# Minibinder design review: a DUF4124 domain-containing protein

The target is a DUF4124 domain-containing protein from Comamonadaceae, possibly one domain of a longer chain.

Target sequence: MNVKIFFVAAAMAWGVGSAHADVFRCTGADGKTVYQESPCATGAQKALDDRDQRQRDRIAQERKVEADRKSQQAADLKKQWTACQADKSCVDLCYGVGERLATVYVANFQVMAQSNLMASDVMAQGCEKEVGELSSKCVDQCQRGFKLKARSILKR

Starting binder, 70 residues: MSFKEELLAGLDPEQQELARTLMDLFSEAGIDDIAESLTSDEAREQFKRNFRAQLSDLLEMFADDEDDEQ

Predicted complex (target, then binder):
Amino acid sequence: MNVKIFFVAAAMAWGVGSAHADVFRCTGADGKTVYQESPCATGAQKALDDRDQRQRDRIAQERKVEADRKSQQAADLKKQWTACQADKSCVDLCYGVGERLATVYVANFQVMAQSNLMASDVMAQGCEKEVGELSSKCVDQCQRGFKLKARSILKR
Amino acid sequence: MSFKEELLAGLDPEQQELARTLMDLFSEAGIDDIAESLTSDEAREQFKRNFRAQLSDLLEMFADDEDDEQ
């Protein structure tokens, strides 16, 4: 950039009460703070920071979508629970929740091991989270479904 | 020695059988990708401890389920 651009930027910034919007706070190689009217000397660093912000935004959106999906699953499960109580057929529903949790655990065993997530904890916490508001009997049936499915997948 | 062989080292026969079944569900490349992500000796040893703990937990769970069977 040239001297003409510098003069214009300085003059116009104060004319609209936004003078501070054109000043960049940069960290030098020695850790000292430098104020300047241009982007920091490491334009690559600013681009990396913007990319990191976009990545954080994508992760946050993915977590929101996953939370909405889980909320819809919980609502659907509650509808199914109500229907199966009318027909006295809730055992298969509770079992099925456990079977899904076991399938997910085994399919993601690498991540489970990296995070030290025990099968017994995934079963207990997952069944309580998904069906604990329904009944304690459903939790027990969910846990049995988990154990039998995990045994079947692992050929035990 | 490969990372797969490291994971199997020191396991008892029942744990080795379960571990082999789990590893057969995943490709050899998947196991090697885990090894590459473990960038320090401490991270590598921690994963091996976690893996062994997971095997023991599964075996205890299956034993408890047998006691509940009919």

The site is largely helical. It includes the target's hydrophobic Phe109, Ala113, Met118 and Leu154, polar Gln110 and Ser120, and basic Arg144, Lys147 and Arg151. All structures and outcomes here are computed predictions, untested by experiment.

Each candidate mutates the current lead, initially the starting binder, and is compared with it.

## 1. Glycine 30 to serine

With glycine 30 changed to serine, the binder's predicted affinity stays about where it was. Either loop residue only grazes the target's Gln110, so the added hydroxyl appears to find little use. The lead is unchanged.

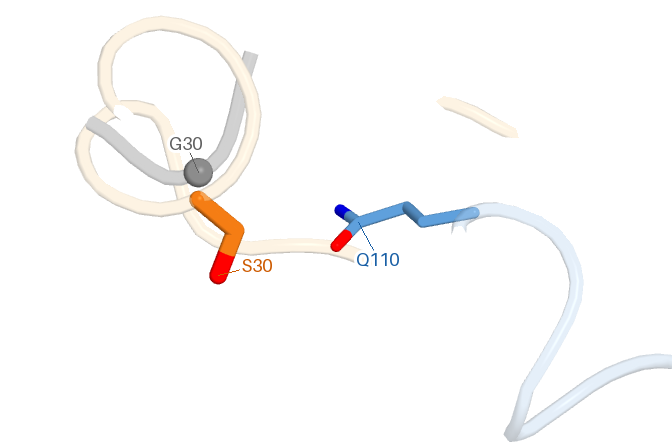
Glycine 30 to serine beside Gln110, with the old side chain gray, the new one orange and target residues blue. Only one of the repeated predictions is pictured each time, with dashes for its possible hydrogen bonds; some don't hold up in repeat predictions, and the text doesn't count them.

## 2. Phenylalanine 47 to asparagine, methionine 61 to phenylalanine

The modelled grip of the asparagine 47, phenylalanine 61 variant is far looser than before. In binder helix 4, Phe47 covers the target's Ala113 and Gln114, whereas asparagine merely brushes Gln114. Nearby binder residues Asn50 and Gln54 also lose hydrogen bonds to the target backbone. Phe61 retains methionine's contacts and adds the target's Ser120. Losing the ring at 47 is the likelier cause, though neither mutation is isolated. Both are dropped.

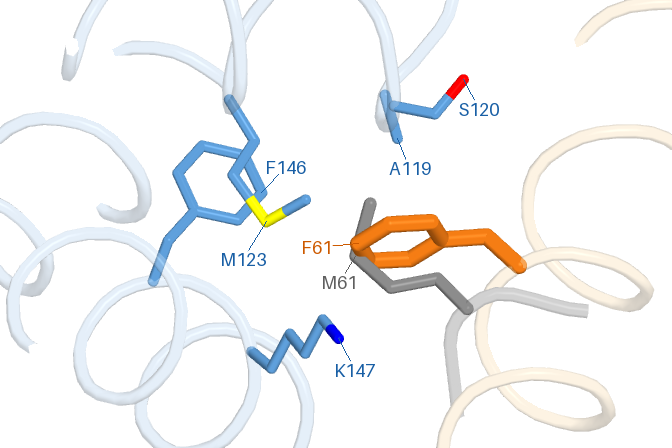
Methionine 61 to phenylalanine among target Ala119, Ser120, Met123, Phe146 and Lys147.

## 3. Leucine 22 to tyrosine, leucine 25 to phenylalanine

Carrying tyrosine 22 and phenylalanine 25, the binder is predicted to bind worse than the current lead. Phe25 settles against the target's Val106, Phe109, Ile153 and Leu154, making more contact than leucine did. However, binder positions 22 and 18 both lose the target's Leu154. Two added rings may crowd helix 2, and the pair is discarded.

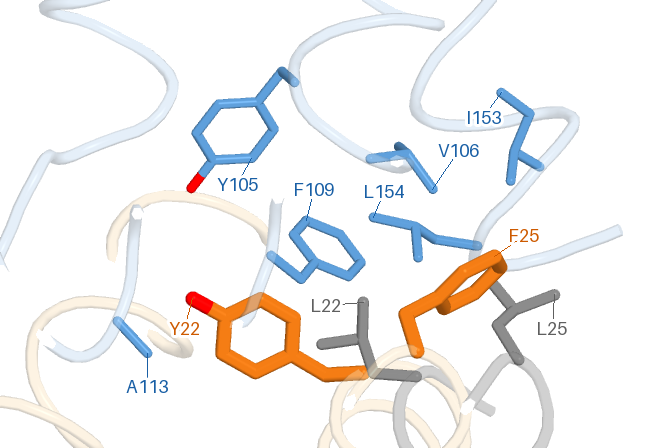
Leucine 22 to tyrosine and leucine 25 to phenylalanine near target Val106, Phe109, Ile153 and Leu154.

## 4. Glutamate 66 to aspartate

If you change glutamate 66 to aspartate, predicted binding stays put. The shorter acid in helix 4 still forms a salt bridge with the target's Arg151, suggesting that its exact length matters little. The lead keeps glutamate.

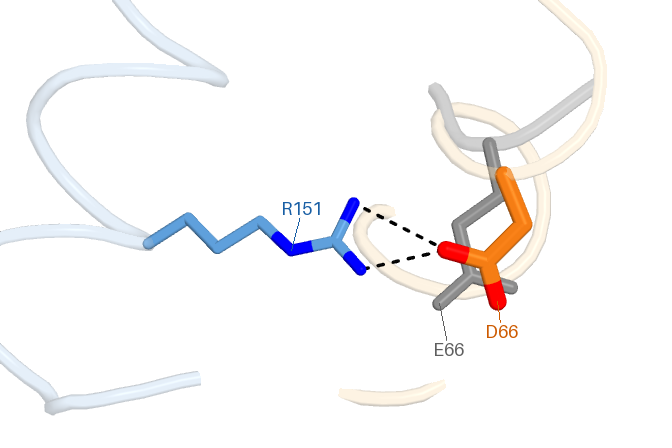
Glutamate 66 to aspartate beside target Arg151.

## 5. Phenylalanine 62 to tryptophan, glutamate 69 to serine

In this model, tryptophan 62 with serine 69 leaves the binder no better or worse at binding. Tryptophan preserves phenylalanine's packing around the target's Ala150, Arg151 and Leu154 and adds a hydrogen bond to the Lys147 backbone. Serine gives up the salt bridge to the target's Arg144. These effects may cancel, or both may be small. Neither mutation is kept.

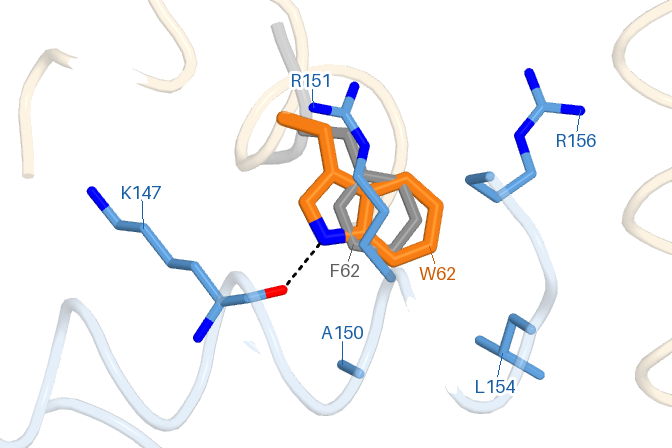
Phenylalanine 62 to tryptophan among target Lys147, Ala150, Arg151, Leu154 and Arg156.

## 6. Glutamate 14 to tyrosine

With glutamate 14 changed to tyrosine, computed affinity holds roughly level. This helix 2 position trades its salt bridge with the target's Arg156 for a hydrogen bond and packing against the same residue, apparently an even exchange. The lead stands.

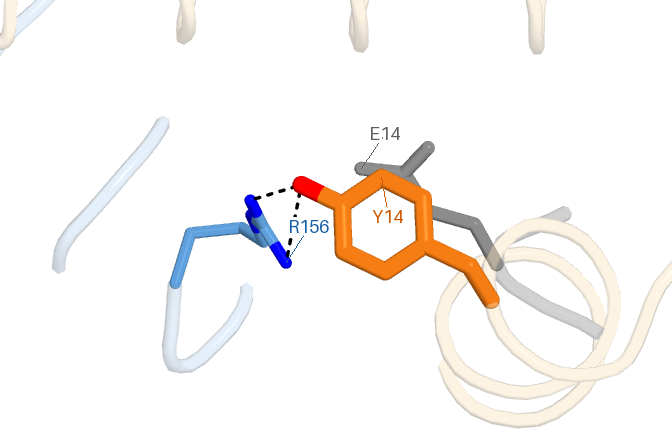
Glutamate 14 to tyrosine beside target Arg156.

## 7. Phenylalanine 26 to asparagine

The phenylalanine 26 to asparagine variant's predicted grip is tighter than before. This loop position lets go of the target's Phe109 but stays against Gln110. Elsewhere, the binder's Ile31, Ile34 and Phe51 gain packing on the target's Gln110, Gln114 and Ala113, respectively, although some polar contacts disappear. A smaller, polar side chain may let the surrounding binder seat more closely. This candidate becomes the current lead.

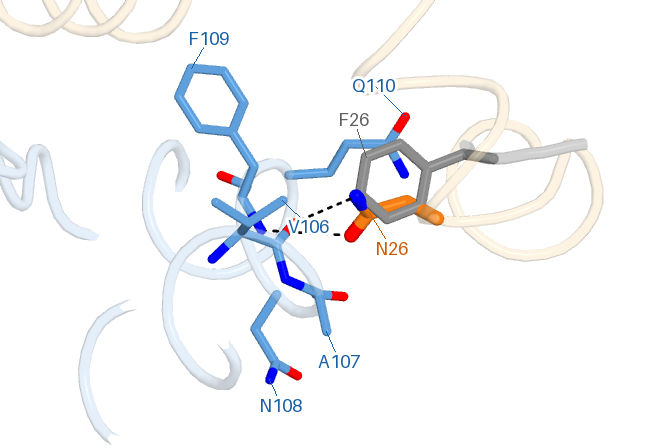
Phenylalanine 26 to asparagine beside target Val106 through Gln110.

## 8. Phenylalanine 62 to methionine

Carrying methionine in place of phenylalanine 62, the binder is expected to bind like the current lead. Methionine lies against the same target residues, Ala150, Arg151, Leu154 and Arg156, so a flexible hydrophobic chain seems to serve as well as a ring. Phe62 stays.

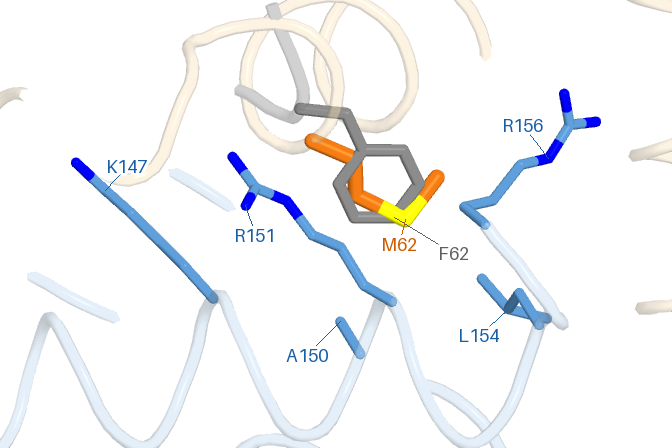
Phenylalanine 62 to methionine near target Ala150, Arg151, Leu154 and Arg156.

## 9. Leucine 25 to glycine, phenylalanine 47 to tryptophan

If you change leucine 25 to glycine and phenylalanine 47 to tryptophan, modelled binding goes down. Tryptophan retains the target's Ala113 and Gln114 and adds a hydrogen bond to the Gln110 backbone, but the binder's Asn26 and Ile34 lose packing. Glycine removes leucine's light contact with the target and may destabilize helix 2. Either mutation could be responsible, and both are set aside.

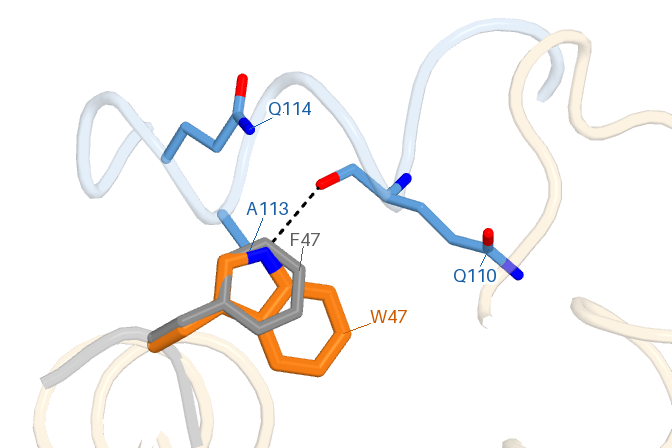
Phenylalanine 47 to tryptophan against target Gln110, Ala113 and Gln114.

## 10. Aspartate 65 to valine, aspartate 68 to glutamate

In this model, valine 65 with glutamate 68 leaves the binder better at binding the target. Late in helix 4, Glu68 forms a salt bridge with the target's Arg144, which the shorter aspartate hardly reached. Val65 keeps packing on the target's Lys147 but surrenders the bridge to Arg151, which now pairs with the binder's Glu69 and no longer with Glu66. Better-placed charges may explain the gain, though the credit belongs to the pair. Both mutations join the current lead.

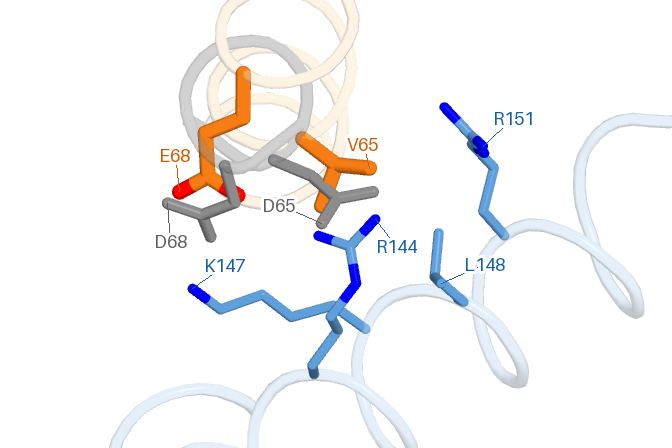
Aspartate 65 to valine and aspartate 68 to glutamate near target Arg144, Lys147 and Arg151.

## 11. Glutamine 54 to tryptophan

With glutamine 54 changed to tryptophan, predicted affinity falls sharply. From the middle of helix 4, glutamine hydrogen-bonds to the target's Tyr105 and to the backbone of Phe109 and Ala113. Tryptophan keeps much of the packing but none of those bonds, and the binder's Asn26 and Ile31 lose contacts too. The bulky ring plausibly disturbs the fit across the site. It is dropped.

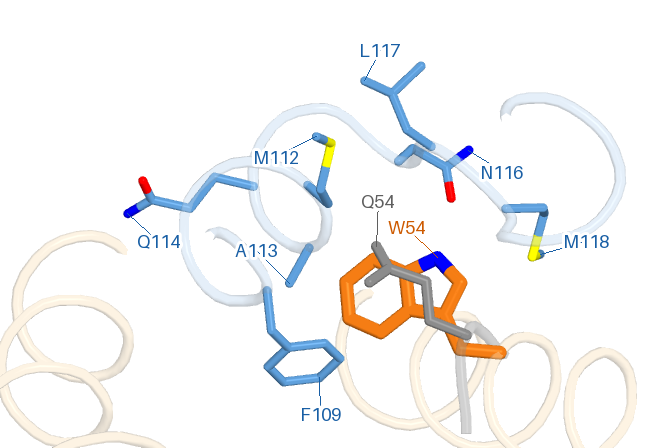
Glutamine 54 to tryptophan among target Phe109, Met112, Ala113, Asn116 and Met118.

## 12. Leucine 55 to isoleucine

The leucine 55 to isoleucine variant's computed grip is looser than before. Leucine rests on the target's Phe109, while isoleucine scarcely reaches it, and the binder's Asn50 and Phe51 lose packing on the target's Ala113. Branching closer to the backbone probably suits this spot in helix 4 less well. Leucine stays.

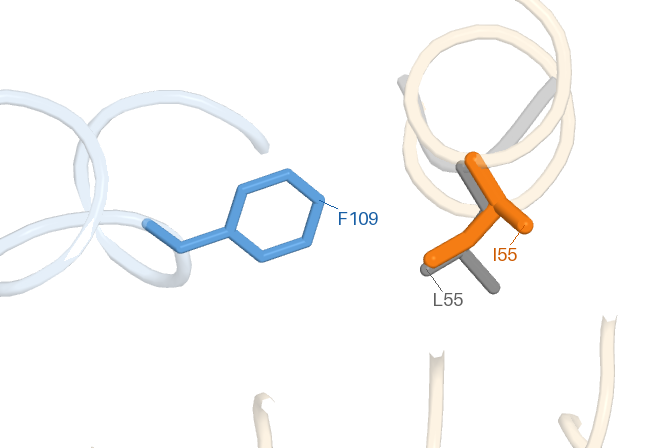
Leucine 55 to isoleucine beside target Phe109.

## 13. Glycine 30 to serine

Carrying serine in place of glycine 30, the binder is predicted to bind like the current lead, which now includes Asn26, Val65 and Glu68. Serine again only skims the target's Gln110. The binder's Glu14 and Phe62 switch from the target's Lys155 to Arg156 without evident consequence. Glycine remains.

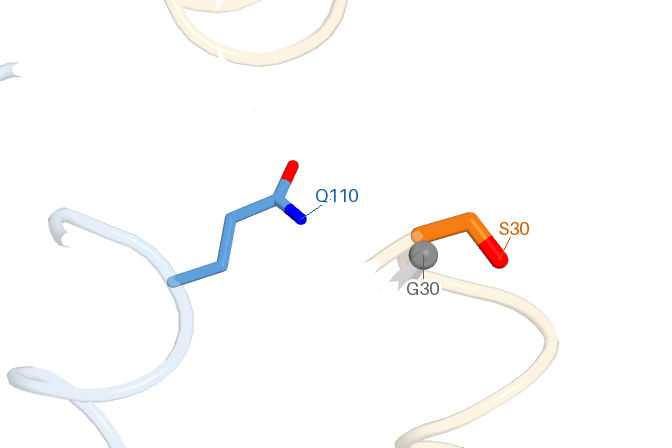
Glycine 30 to serine next to target Gln110.

## 14. Glutamine 54 to glycine

If you change glutamine 54 to glycine, predicted binding stays about the same. Glutamine's hydrogen bonds vanish, leaving faint contact with the target's Phe109 and Met118, while the binder's Leu58 gains the target's Leu154. The contacts do not explain this tolerance, but it suggests that tryptophan's penalty in candidate 11 comes from bulk more than from lost bonds. The lead keeps glutamine.

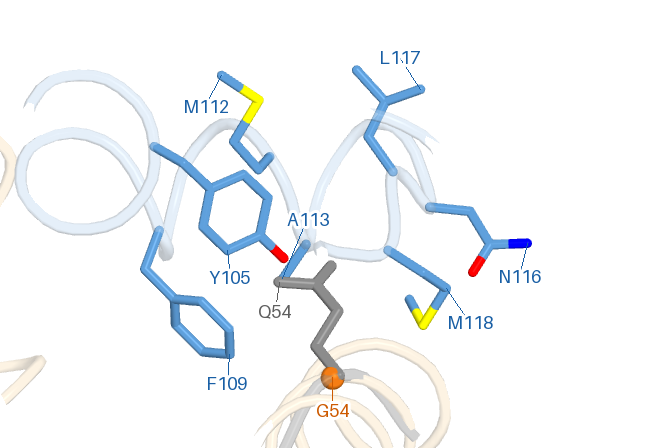
Glutamine 54 to glycine near target Tyr105, Phe109, Ala113 and Met118.

## 15. Threonine 21 to arginine, glycine 30 to serine

In this model, arginine 21 with serine 30 leaves binding essentially unchanged. Arginine, in helix 2, retains threonine's packing on the target's Leu154 and adds a hydrogen bond to the Ile153 backbone, perhaps too exposed to matter. Serine remains marginal. Neither is adopted.

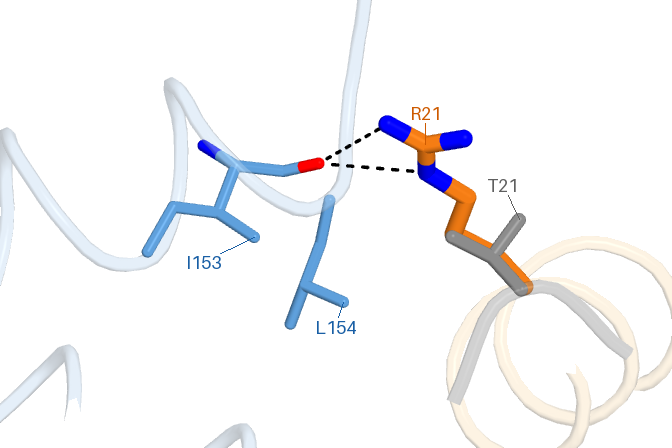
Threonine 21 to arginine beside target Ile153 and Leu154.

## 16. Phenylalanine 47 to tyrosine

With phenylalanine 47 changed to tyrosine, expected affinity stays where it was. The ring still covers the target's Ala113 and Gln114. A new hydrogen bond to the Gln110 backbone may only repay the cost of stripping water from the hydroxyl. Phe47 stays.

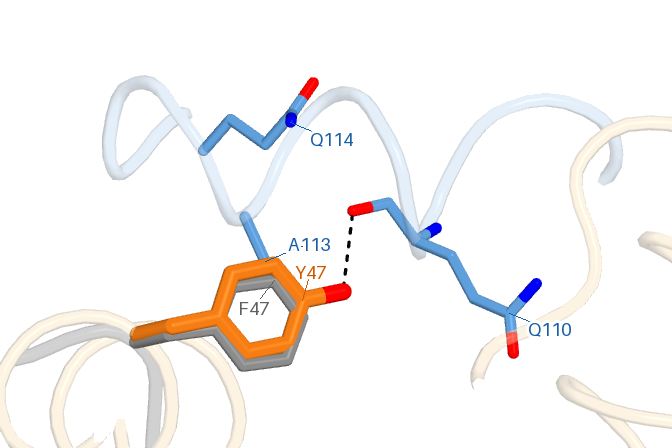
Phenylalanine 47 to tyrosine against target Gln110, Ala113 and Gln114.

## 17. Leucine 25 to isoleucine, glycine 30 to serine

The modelled grip of the isoleucine 25, serine 30 variant is no tighter or looser than before. Isoleucine packs on the target's Val106, where leucine lightly touched Val106, Ile153 and Leu154, and serine still adds little. Either aliphatic residue seems adequate at 25. The lead is unchanged.

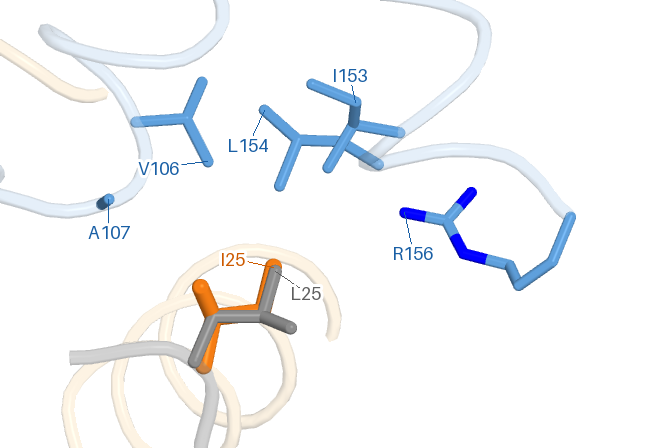
Leucine 25 to isoleucine near target Val106, Ile153 and Leu154.

## What the predictions favor

The best design is candidate 10, combining phenylalanine 26 to asparagine, aspartate 65 to valine and aspartate 68 to glutamate. It is predicted to bind far better than the starting binder, with a confidently modelled interface.

Final sequence: MSFKEELLAGLDPEQQELARTLMDLNSEAGIDDIAESLTSDEAREQFKRNFRAQLSDLLEMFADVEDEEQ

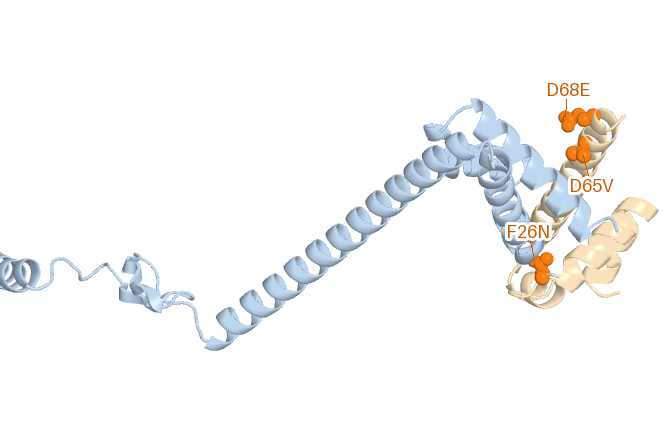
The final complex, with the target pale blue, the binder pale orange and side chains that differ from the start as orange spheres.

The predictions favor hydrophobic coverage of the target's Phe109, Ala113 and Leu154. The binder supplies it with leucines at 18, 22, 55 and 58, Phe51, phenylalanine or tyrosine at 47, and phenylalanine or methionine at 62. Binder Met61 covers the target's Met123 and Phe146, and Asp57 hydrogen-bonds to its Ser120, though neither is tested alone.

At binder position 26, asparagine is preferred to phenylalanine. In the final model it hydrogen-bonds to the target backbone at Val106, Phe109 and Gln110. The target's basic patch favors Val65 and Glu68 together, with valine against Lys147, Glu68 reaching Arg144 and Glu69 pairing with Arg151.

In the binder, the models argue against tryptophan at 54 and isoleucine at 55. They also disfavor three pairs: Asn47 with Phe61, Tyr22 with Phe25, and Gly25 with Trp47. Extra hydrogen bonds from positions 21, 47 and 62 bring no predicted gain in these candidates, so close fit and well-placed charge appear to matter more.